# Residue replacements in an antibody Fv directed at thioredoxin

The target is thioredoxin from Cyanophyceae.

Target sequence: MMLSVNNHNFSHVVLESPNPVLVNFWAPWCGLCLLINPFLHKIQNEWDGPLEVVSINADQNFQLANTYRLKNLPTLILFNEGKIIHRIEEIKGRDELIQQLHCVKVNSLPKSA

Starting Fv, numbered sequentially along each chain: VH: QVQLQESGPGLVKPSETLSLTCTVSGFSISNSELHWVRQAPGKGLEWLGVIYLSPIINYNTPFTSRLTISVDTSKNQFSLKLSSVTAADTAVYYCARSGLFGFKHWGQGTLVTVSS VL: EIVLTQSPDFQSVTPKEKVTITCRASQSIRSFLHWYQQKPDQSPKLLIKHADDLESGIPSRFSGSGSGTDFTLTINSLEAEDAATYYCQQESNLRFTFGQGTKLEIK

Structure prediction before any mutation:
Amino acid sequence: MMLSVNNHNFSHVVLESPNPVLVNFWAPWCGLCLLINPFLHKIQNEWDGPLEVVSINADQNFQLANTYRLKNLPTLILFNEGKIIHRIEEIKGRDELIQQLHCVKVNSLPKSA
Amino acid sequence: QVQLQESGPGLVKPSETLSLTCTVSGFSISNSELHWVRQAPGKGLEWLGVIYLSPIINYNTPFTSRLTISVDTSKNQFSLKLSSVTAADTAVYYCARSGLFGFKHWGQGTLVTVSS
Amino acid sequence: EIVLTQSPDFQSVTPKEKVTITCRASQSIRSFLHWYQQKPDQSPKLLIKHADDLESGIPSRFSGSGSGTDFTLTINSLEAEDAATYYCQQESNLRFTFGQGTKLEIK
């Protein structure tokens, strides 16, 4: 079960995190959101290096959804040091999601010690 | 430490069911992609199937009618049953766990011989 | 079904030489191709993941390249301990296939 984040704790959990944070914006009515959940758990468990994976219910956190200009769900946003380093707005499947995150890790994030 | 260990009978009679168990430790079985792979003596590796969160199961096509992979999360075990075996099913059977890419962790393998 | 064909099946090589092993997929698998080393009576060991990403703890003399259908494993300056059988493996939508293997002997 991924940590659930809301308007009240977003800054502390995401923006002030010492680790990269992958934020999953979802909603209960979004079938694809529910289908990718196992893959997000796999990413959290198998990532080589520190990574936090958290979820935000976009229906209950309209201010955050507006701030990050969500166009569809699911939307994944990777933060590091309080800055957005990648957005994934159209998820086509497991392989594509994992490949995108791998490329970002290689090009944009520090390697695990 | 991540560990996987195969167990089961080393000898199975033709037409019977081959049954193996893989016991895991050092990780949560619930969040893992878990595989069975076999290798006939002197031959290459053959992927048999994967289970992930129990509702997601894929089998290699030749085995879809004979193969069952299942998980028991309370025992940290997952299992293989292969029905109607013949001598062609004689092999070393491995359990394995995949990472984001590739099979990172393997059991030691267990030889199963199908013979009268 | 995706078929992986390795070449060569067998190669006898001199230490310190550069060795190249190829893997060809019957259809595009993008970069979802992994390489394994297996020594006699041992479990396979992951060497290269996602075509070119060296697994932690693997010597830098191993490298991978390719995408789509044509992939290569390279061993620069072969060592005696590299005598083994090498397998490529693809994955697509949680389905997996191995190549037939390439046996390297050192002479």

All structures and binding outcomes described here are computational predictions, and none has been measured.

## The second loops of both chains and their surroundings

In the first round, heavy-chain S54N appears highly beneficial to predicted binding and is carried forward. Neither serine nor asparagine holds a steady target contact at this CDR-H2 position. Elsewhere, heavy-chain Leu100 gains packing against target Leu101, and heavy-chain Lys104 replaces heavy-chain Arg97 in a salt bridge with target Glu46. The effect may be indirect, and the contacts do not explain its size.

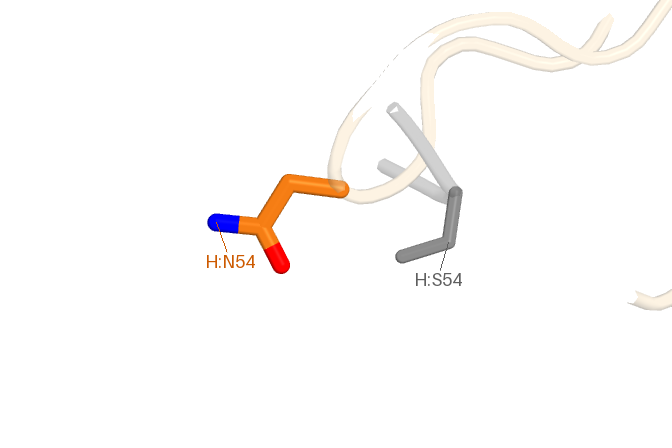
Heavy-chain S54N, with the old side chain gray and the new one orange; target residues, blue in close-ups, are too distant to appear here. Dashes in these pictures mark polar contacts in a single prediction; the text counts only contacts that most of the models share.

If the binder takes on light-chain D53L, its engagement with the target is predicted to be severely impaired, so Asp53 stays. This CDR-L2 aspartate rests against target His102, whereas the variant cannot be placed reliably on the target. A polar carboxylate may suit the histidine's surroundings better than a hydrocarbon of similar shape.

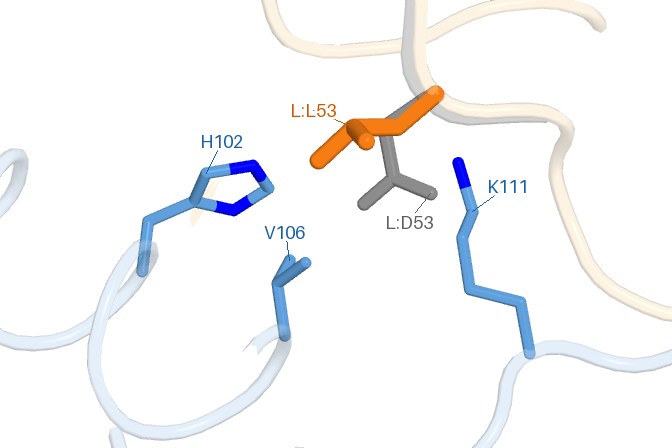
Light-chain D53L with target His102, Val106 and Lys111.

Applied to the best design so far, light-chain S92H is computed to be binding-neutral and is not kept. Both side chains only graze target Asp95 from CDR-L3, and new packing between light-chain His50 and target Gln99 brings no evident benefit.

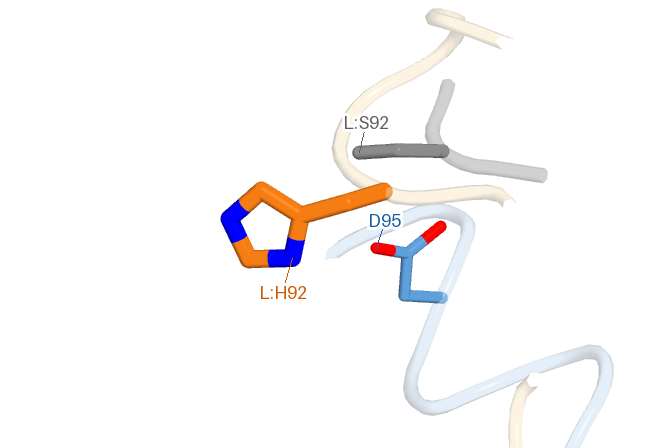
Light-chain S92H beside target Asp95.

Heavy-chain Y52F appears inconsequential for predicted binding, and the tyrosine is retained. Phenylalanine gives up the hydrogen bond from this CDR-H2 position to the backbone of target Pro38 but still lies against target Pro38 and Phe39. The ring therefore seems to matter more than its hydroxyl.

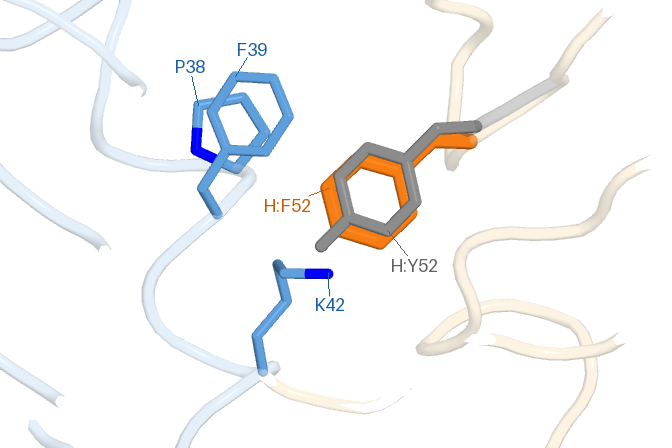
Heavy-chain Y52F with target Pro38, Phe39 and Lys42.

With heavy-chain Y52L/light-chain R30G, engagement is expected to be greatly impaired, and the pair is dropped. It removes both the ring that covers target Pro38 and Phe39 and the CDR-L1 arginine that forms a salt bridge with target Glu96. No dependable model of the complex results, and this round cannot separate the two losses.

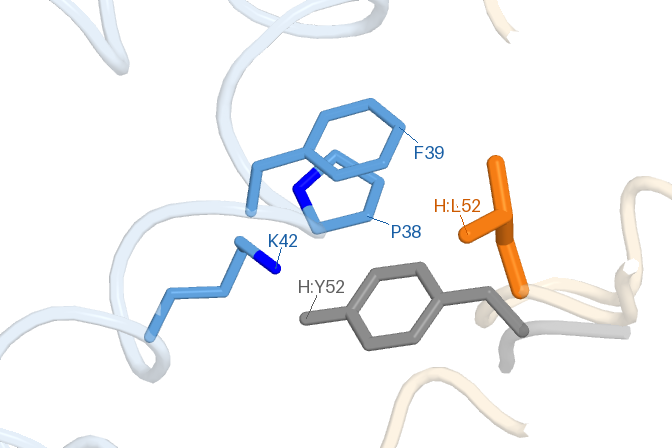
Heavy-chain Y52L with target Pro38, Phe39 and Lys42.

## CDR-H3 and CDR-L2 against the target helices

Applied to the best design so far, heavy-chain S98T/L100I disfavors modelled binding and is set aside. In CDR-H3, Thr98 hydrogen-bonds to target Lys42, which the serine only brushes. However, heavy-chain Leu100 spans two target helices, touching Lys42, Ile43 and Glu46 on one and Ile98, Leu101 and His102 on the other. Isoleucine reaches only the first, at target Phe39, Lys42 and Glu46. Branching closer to the backbone may cost that reach, although neither replacement is tested alone.

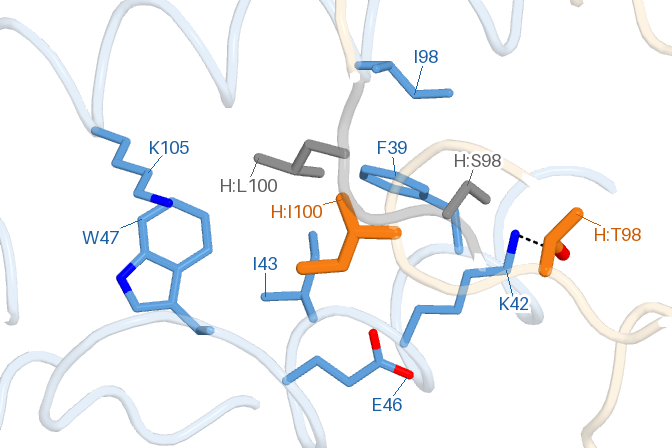
Heavy-chain S98T/L100I among target residues including Phe39, Lys42, Glu46 and Ile98.

Light-chain H50Q/D53E appears highly detrimental to predicted binding and is discarded. Both original CDR-L2 residues lean on target His102, and the variant has no trustworthy bound arrangement. Glutamate preserves the negative charge, which suggests that side-chain length, the light-chain His50 ring, or both are important here.

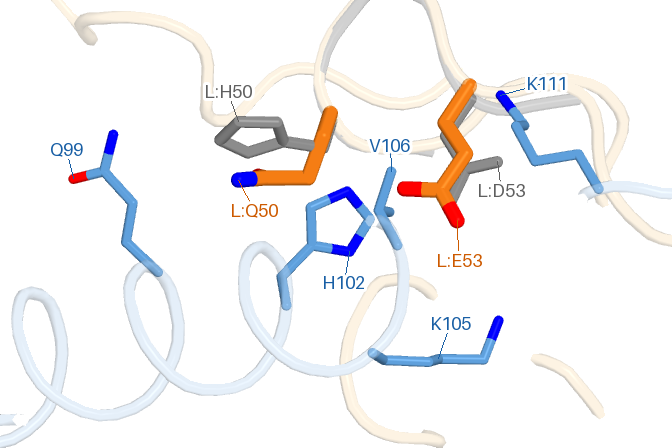
Light-chain H50Q/D53E near target Gln99, His102 and Lys105.

If the binder takes on light-chain S56G, its predicted engagement is preserved, and the serine stays. This CDR-L2 position has no lasting target contact in either form. Heavy-chain Leu100 adds packing against target Lys105 and light-chain Asp53 a hydrogen bond to target His102, without apparent advantage.

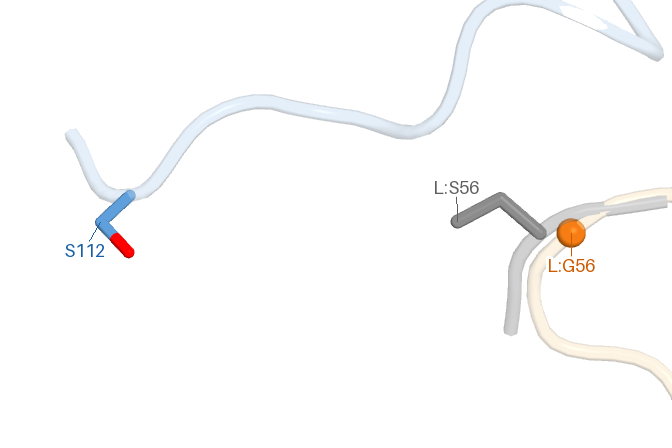
Light-chain S56G with target Ser112.

Introduced into the best design so far, heavy-chain F101S/light-chain S92N disfavors computed binding and is not adopted. Heavy-chain Phe101 covers target Ile98, Gln99 and His102, whereas serine scarcely reaches Ile98. The binder shifts, and target Lys42 loses its salt bridge with heavy-chain Glu33 and its hydrogen bond to the heavy-chain Gly99 backbone, though other contacts form. Light-chain position 92 remains marginal at target Asp95, so lost hydrophobic bulk in CDR-H3 is a plausible but unproven cause.

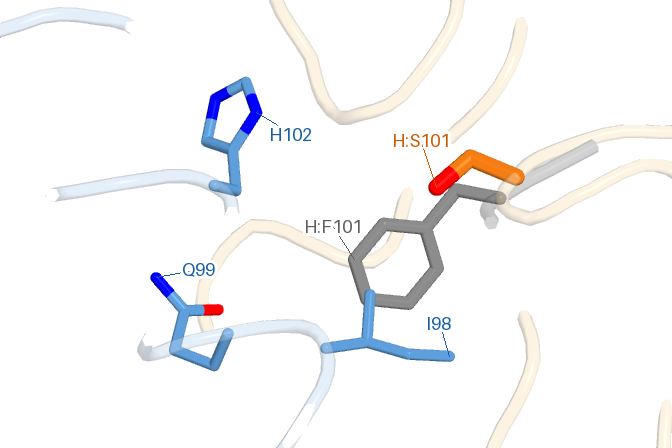
Heavy-chain F101S with target Ile98, Gln99 and His102.

## CDR-L1 and the heavy-chain loops

Light-chain F32L appears beneficial to predicted binding and joins heavy-chain S54N in the best design so far. In CDR-L1, phenylalanine contacts target Asp95 and Gln99, while leucine contacts target Asp95 and Ile98, an aliphatic partner that may suit it well. The binder also repositions. Heavy-chain Tyr52 trades target Phe39 for Asn37, heavy-chain Leu100 trades target Ile98 for Phe39, and heavy-chain Ile56 reaches target Leu35. The salt bridge between heavy-chain Glu33 and target Arg94 is lost. The gain may reflect this whole rearrangement.

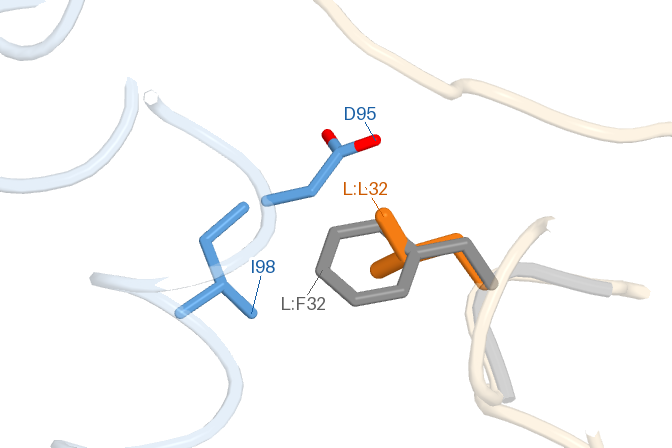
Light-chain F32L with target Asp95 and Ile98.

If the binder takes on heavy-chain Y52L alone, its engagement is expected to be severely impaired, so Tyr52 remains. The tyrosine now sits against target Asn37 and Pro38, but leucine finds no stable contact. Heavy-chain Ile56 and Phe101 also leave target Pro38 and Phe39, respectively, and contacts gained at target Arg94 and Gln99 do not compensate. Given the earlier tolerance of phenylalanine, this site seems to need a flat aromatic surface.

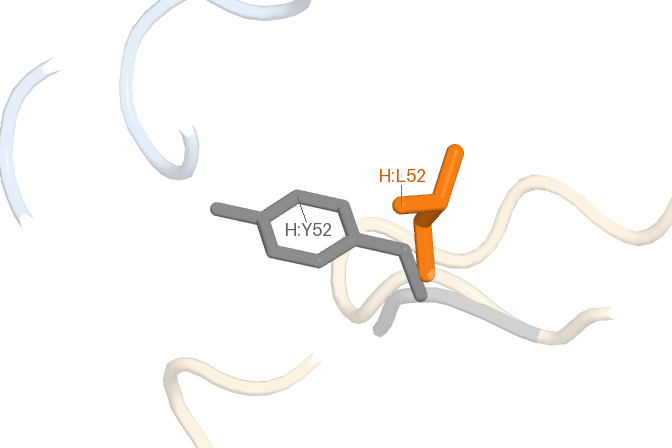
Heavy-chain Y52L, with no target residue near enough to be drawn.

Applied to the best design so far, heavy-chain N31Y/F101L disfavors predicted binding and is not kept. In CDR-H1, Asn31 hydrogen-bonds to the backbone of target Met1, whereas tyrosine lies against target His41 and makes a backbone hydrogen bond with target Asn45. Heavy-chain position 101 keeps target Ile98 but exchanges target Phe39 for His102. The binder moves and reverses several contact changes that came with light-chain F32L, though neither replacement can be singled out as responsible.

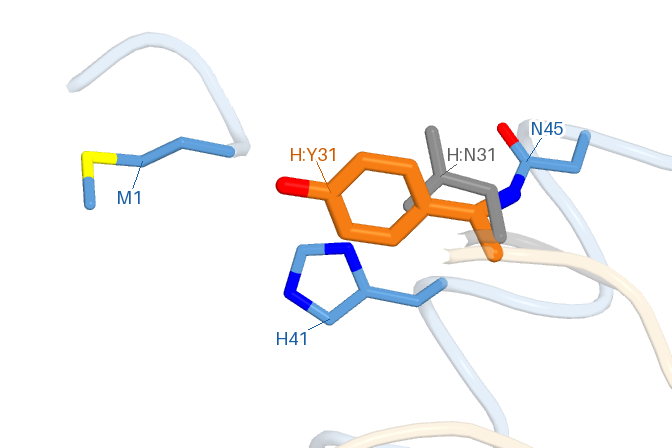
Heavy-chain N31Y with target Met1, His41 and Asn45.

Heavy-chain G99N/L100W appears strongly detrimental to modelled binding and is dropped. The backbone hydrogen bond from the glycine to target Lys42 gives way to asparagine contacts with target Glu46. Tryptophan keeps target Phe39 and Ile43 and extends to target Arg94, Leu97, Ile98 and Leu101, but it lacks the leucine's packing and backbone hydrogen bonds at target Lys42 and Glu46. The added bulk may displace CDR-H3 from these polar anchors.

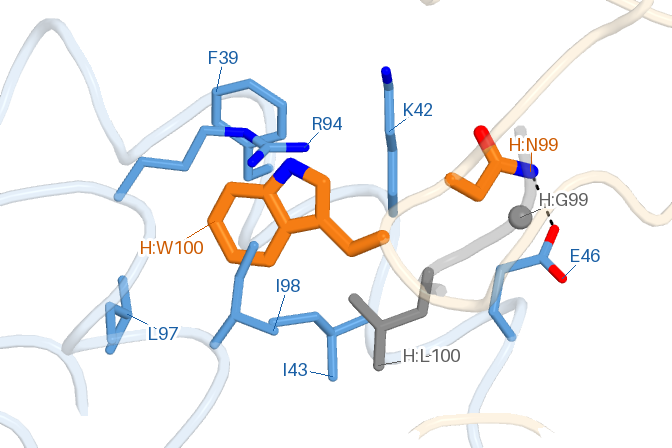
Heavy-chain G99N/L100W among target residues including Phe39, Lys42, Glu46, Arg94 and Ile98.

With light-chain S31K, engagement is predicted to be preserved, and the replacement is not carried forward. The CDR-L1 serine has no consistent target partner, and the longer lysine merely skims target His102, as befits a peripheral position.

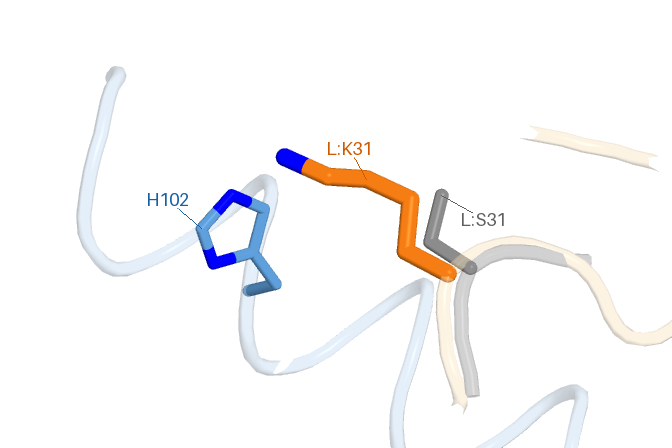
Light-chain S31K near target His102.

## CDR-L3 and CDR-H3 around target Arg94 and Ile98

Applied to the best design so far, light-chain L94W disfavors computed binding and is set aside. The CDR-L3 leucine touches target Leu35 and Arg94, while tryptophan touches target Pro38 and Arg94. Heavy-chain Ile56 loses target Pro38 and heavy-chain Tyr52 loses target Asn37, suggesting that the indole competes with CDR-H2 for space.

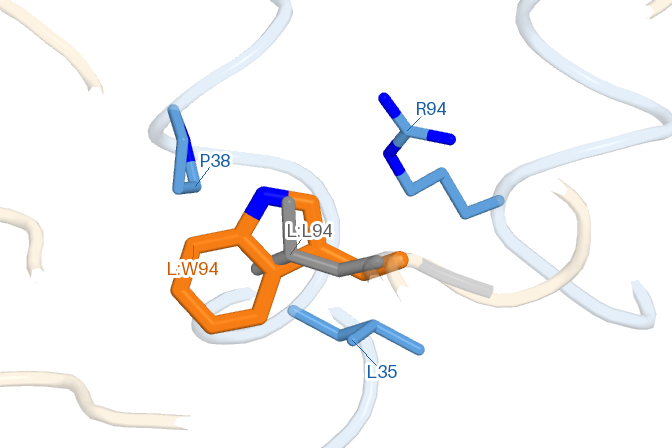
Light-chain L94W with target Leu35, Pro38 and Arg94.

Heavy-chain F101L/light-chain L94W appears beneficial to predicted binding, and both replacements are kept. Heavy-chain Leu101 retains target Ile98 and releases target Phe39, while light-chain Trp94 rests only against target Arg94, whose guanidinium group is a good partner for an aromatic ring. On the heavy chain, Asn31 gains packing with target Asn45, Glu33 gains packing with target Lys42, and Tyr52 hydrogen-bonds to that lysine's backbone. Contacts with target Leu35 and Asn37 and a backbone hydrogen bond to target Glu46 are lost. Since the tryptophan alone is unfavorable, the smaller heavy-chain residue may let the interface accommodate it. Whether heavy-chain F101L would help by itself is untested.

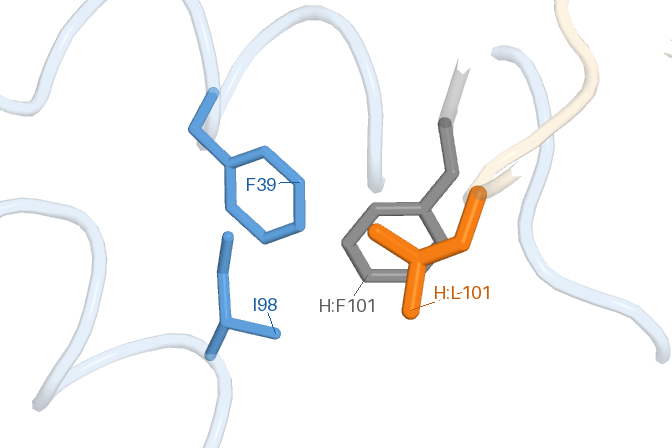
Heavy-chain F101L with target Phe39 and Ile98.

## The interface as a whole

The best design overall carries heavy-chain S54N/F101L and light-chain F32L/L94W. Its interface is modelled with confidence, and it is predicted to bind far better than the starting Fv.

Its sequence is: VH: QVQLQESGPGLVKPSETLSLTCTVSGFSISNSELHWVRQAPGKGLEWLGVIYLNPIINYNTPFTSRLTISVDTSKNQFSLKLSSVTAADTAVYYCARSGLLGFKHWGQGTLVTVSS VL: EIVLTQSPDFQSVTPKEKVTITCRASQSIRSLLHWYQQKPDQSPKLLIKHADDLESGIPSRFSGSGSGTDFTLTINSLEAEDAATYYCQQESNWRFTFGQGTKLEIK

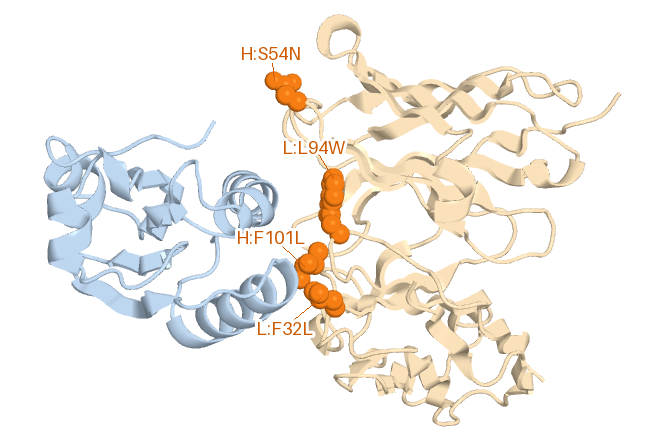
The whole final complex, with the target pale blue, the binder pale orange and the side chains that differ from the start as orange spheres.

On the target helix running from Pro38 to Glu46, the predictions favor an aromatic ring at heavy-chain position 52 and a compact Gly99 and Leu100 in CDR-H3, which combine hydrophobic packing with backbone hydrogen bonds to target Lys42. Heavy-chain Glu33 and Arg97 complement the charges of target Lys42 and Glu46, although neither is varied. Asparagine is preferred to serine at heavy-chain position 54, for reasons the contacts leave open.

On the target helix running from Arg94 to His102, the predictions favor light-chain Leu32 against target Ile98, and heavy-chain Leu101 together with light-chain Trp94. Light-chain Glu91 supplies a salt bridge to target Arg94, and light-chain His50 and Asp53 are best left in place near target His102.

The changes to avoid, by these predictions, are leucine at heavy-chain position 52 or light-chain position 53, and light-chain Trp94 alongside heavy-chain Phe101. Combinations that enlarge or rebranch heavy-chain positions 98 to 100, or reduce position 101 to serine, also fare poorly. The single replacements tried at the peripheral light-chain positions 31, 56 and 92 make little predicted difference.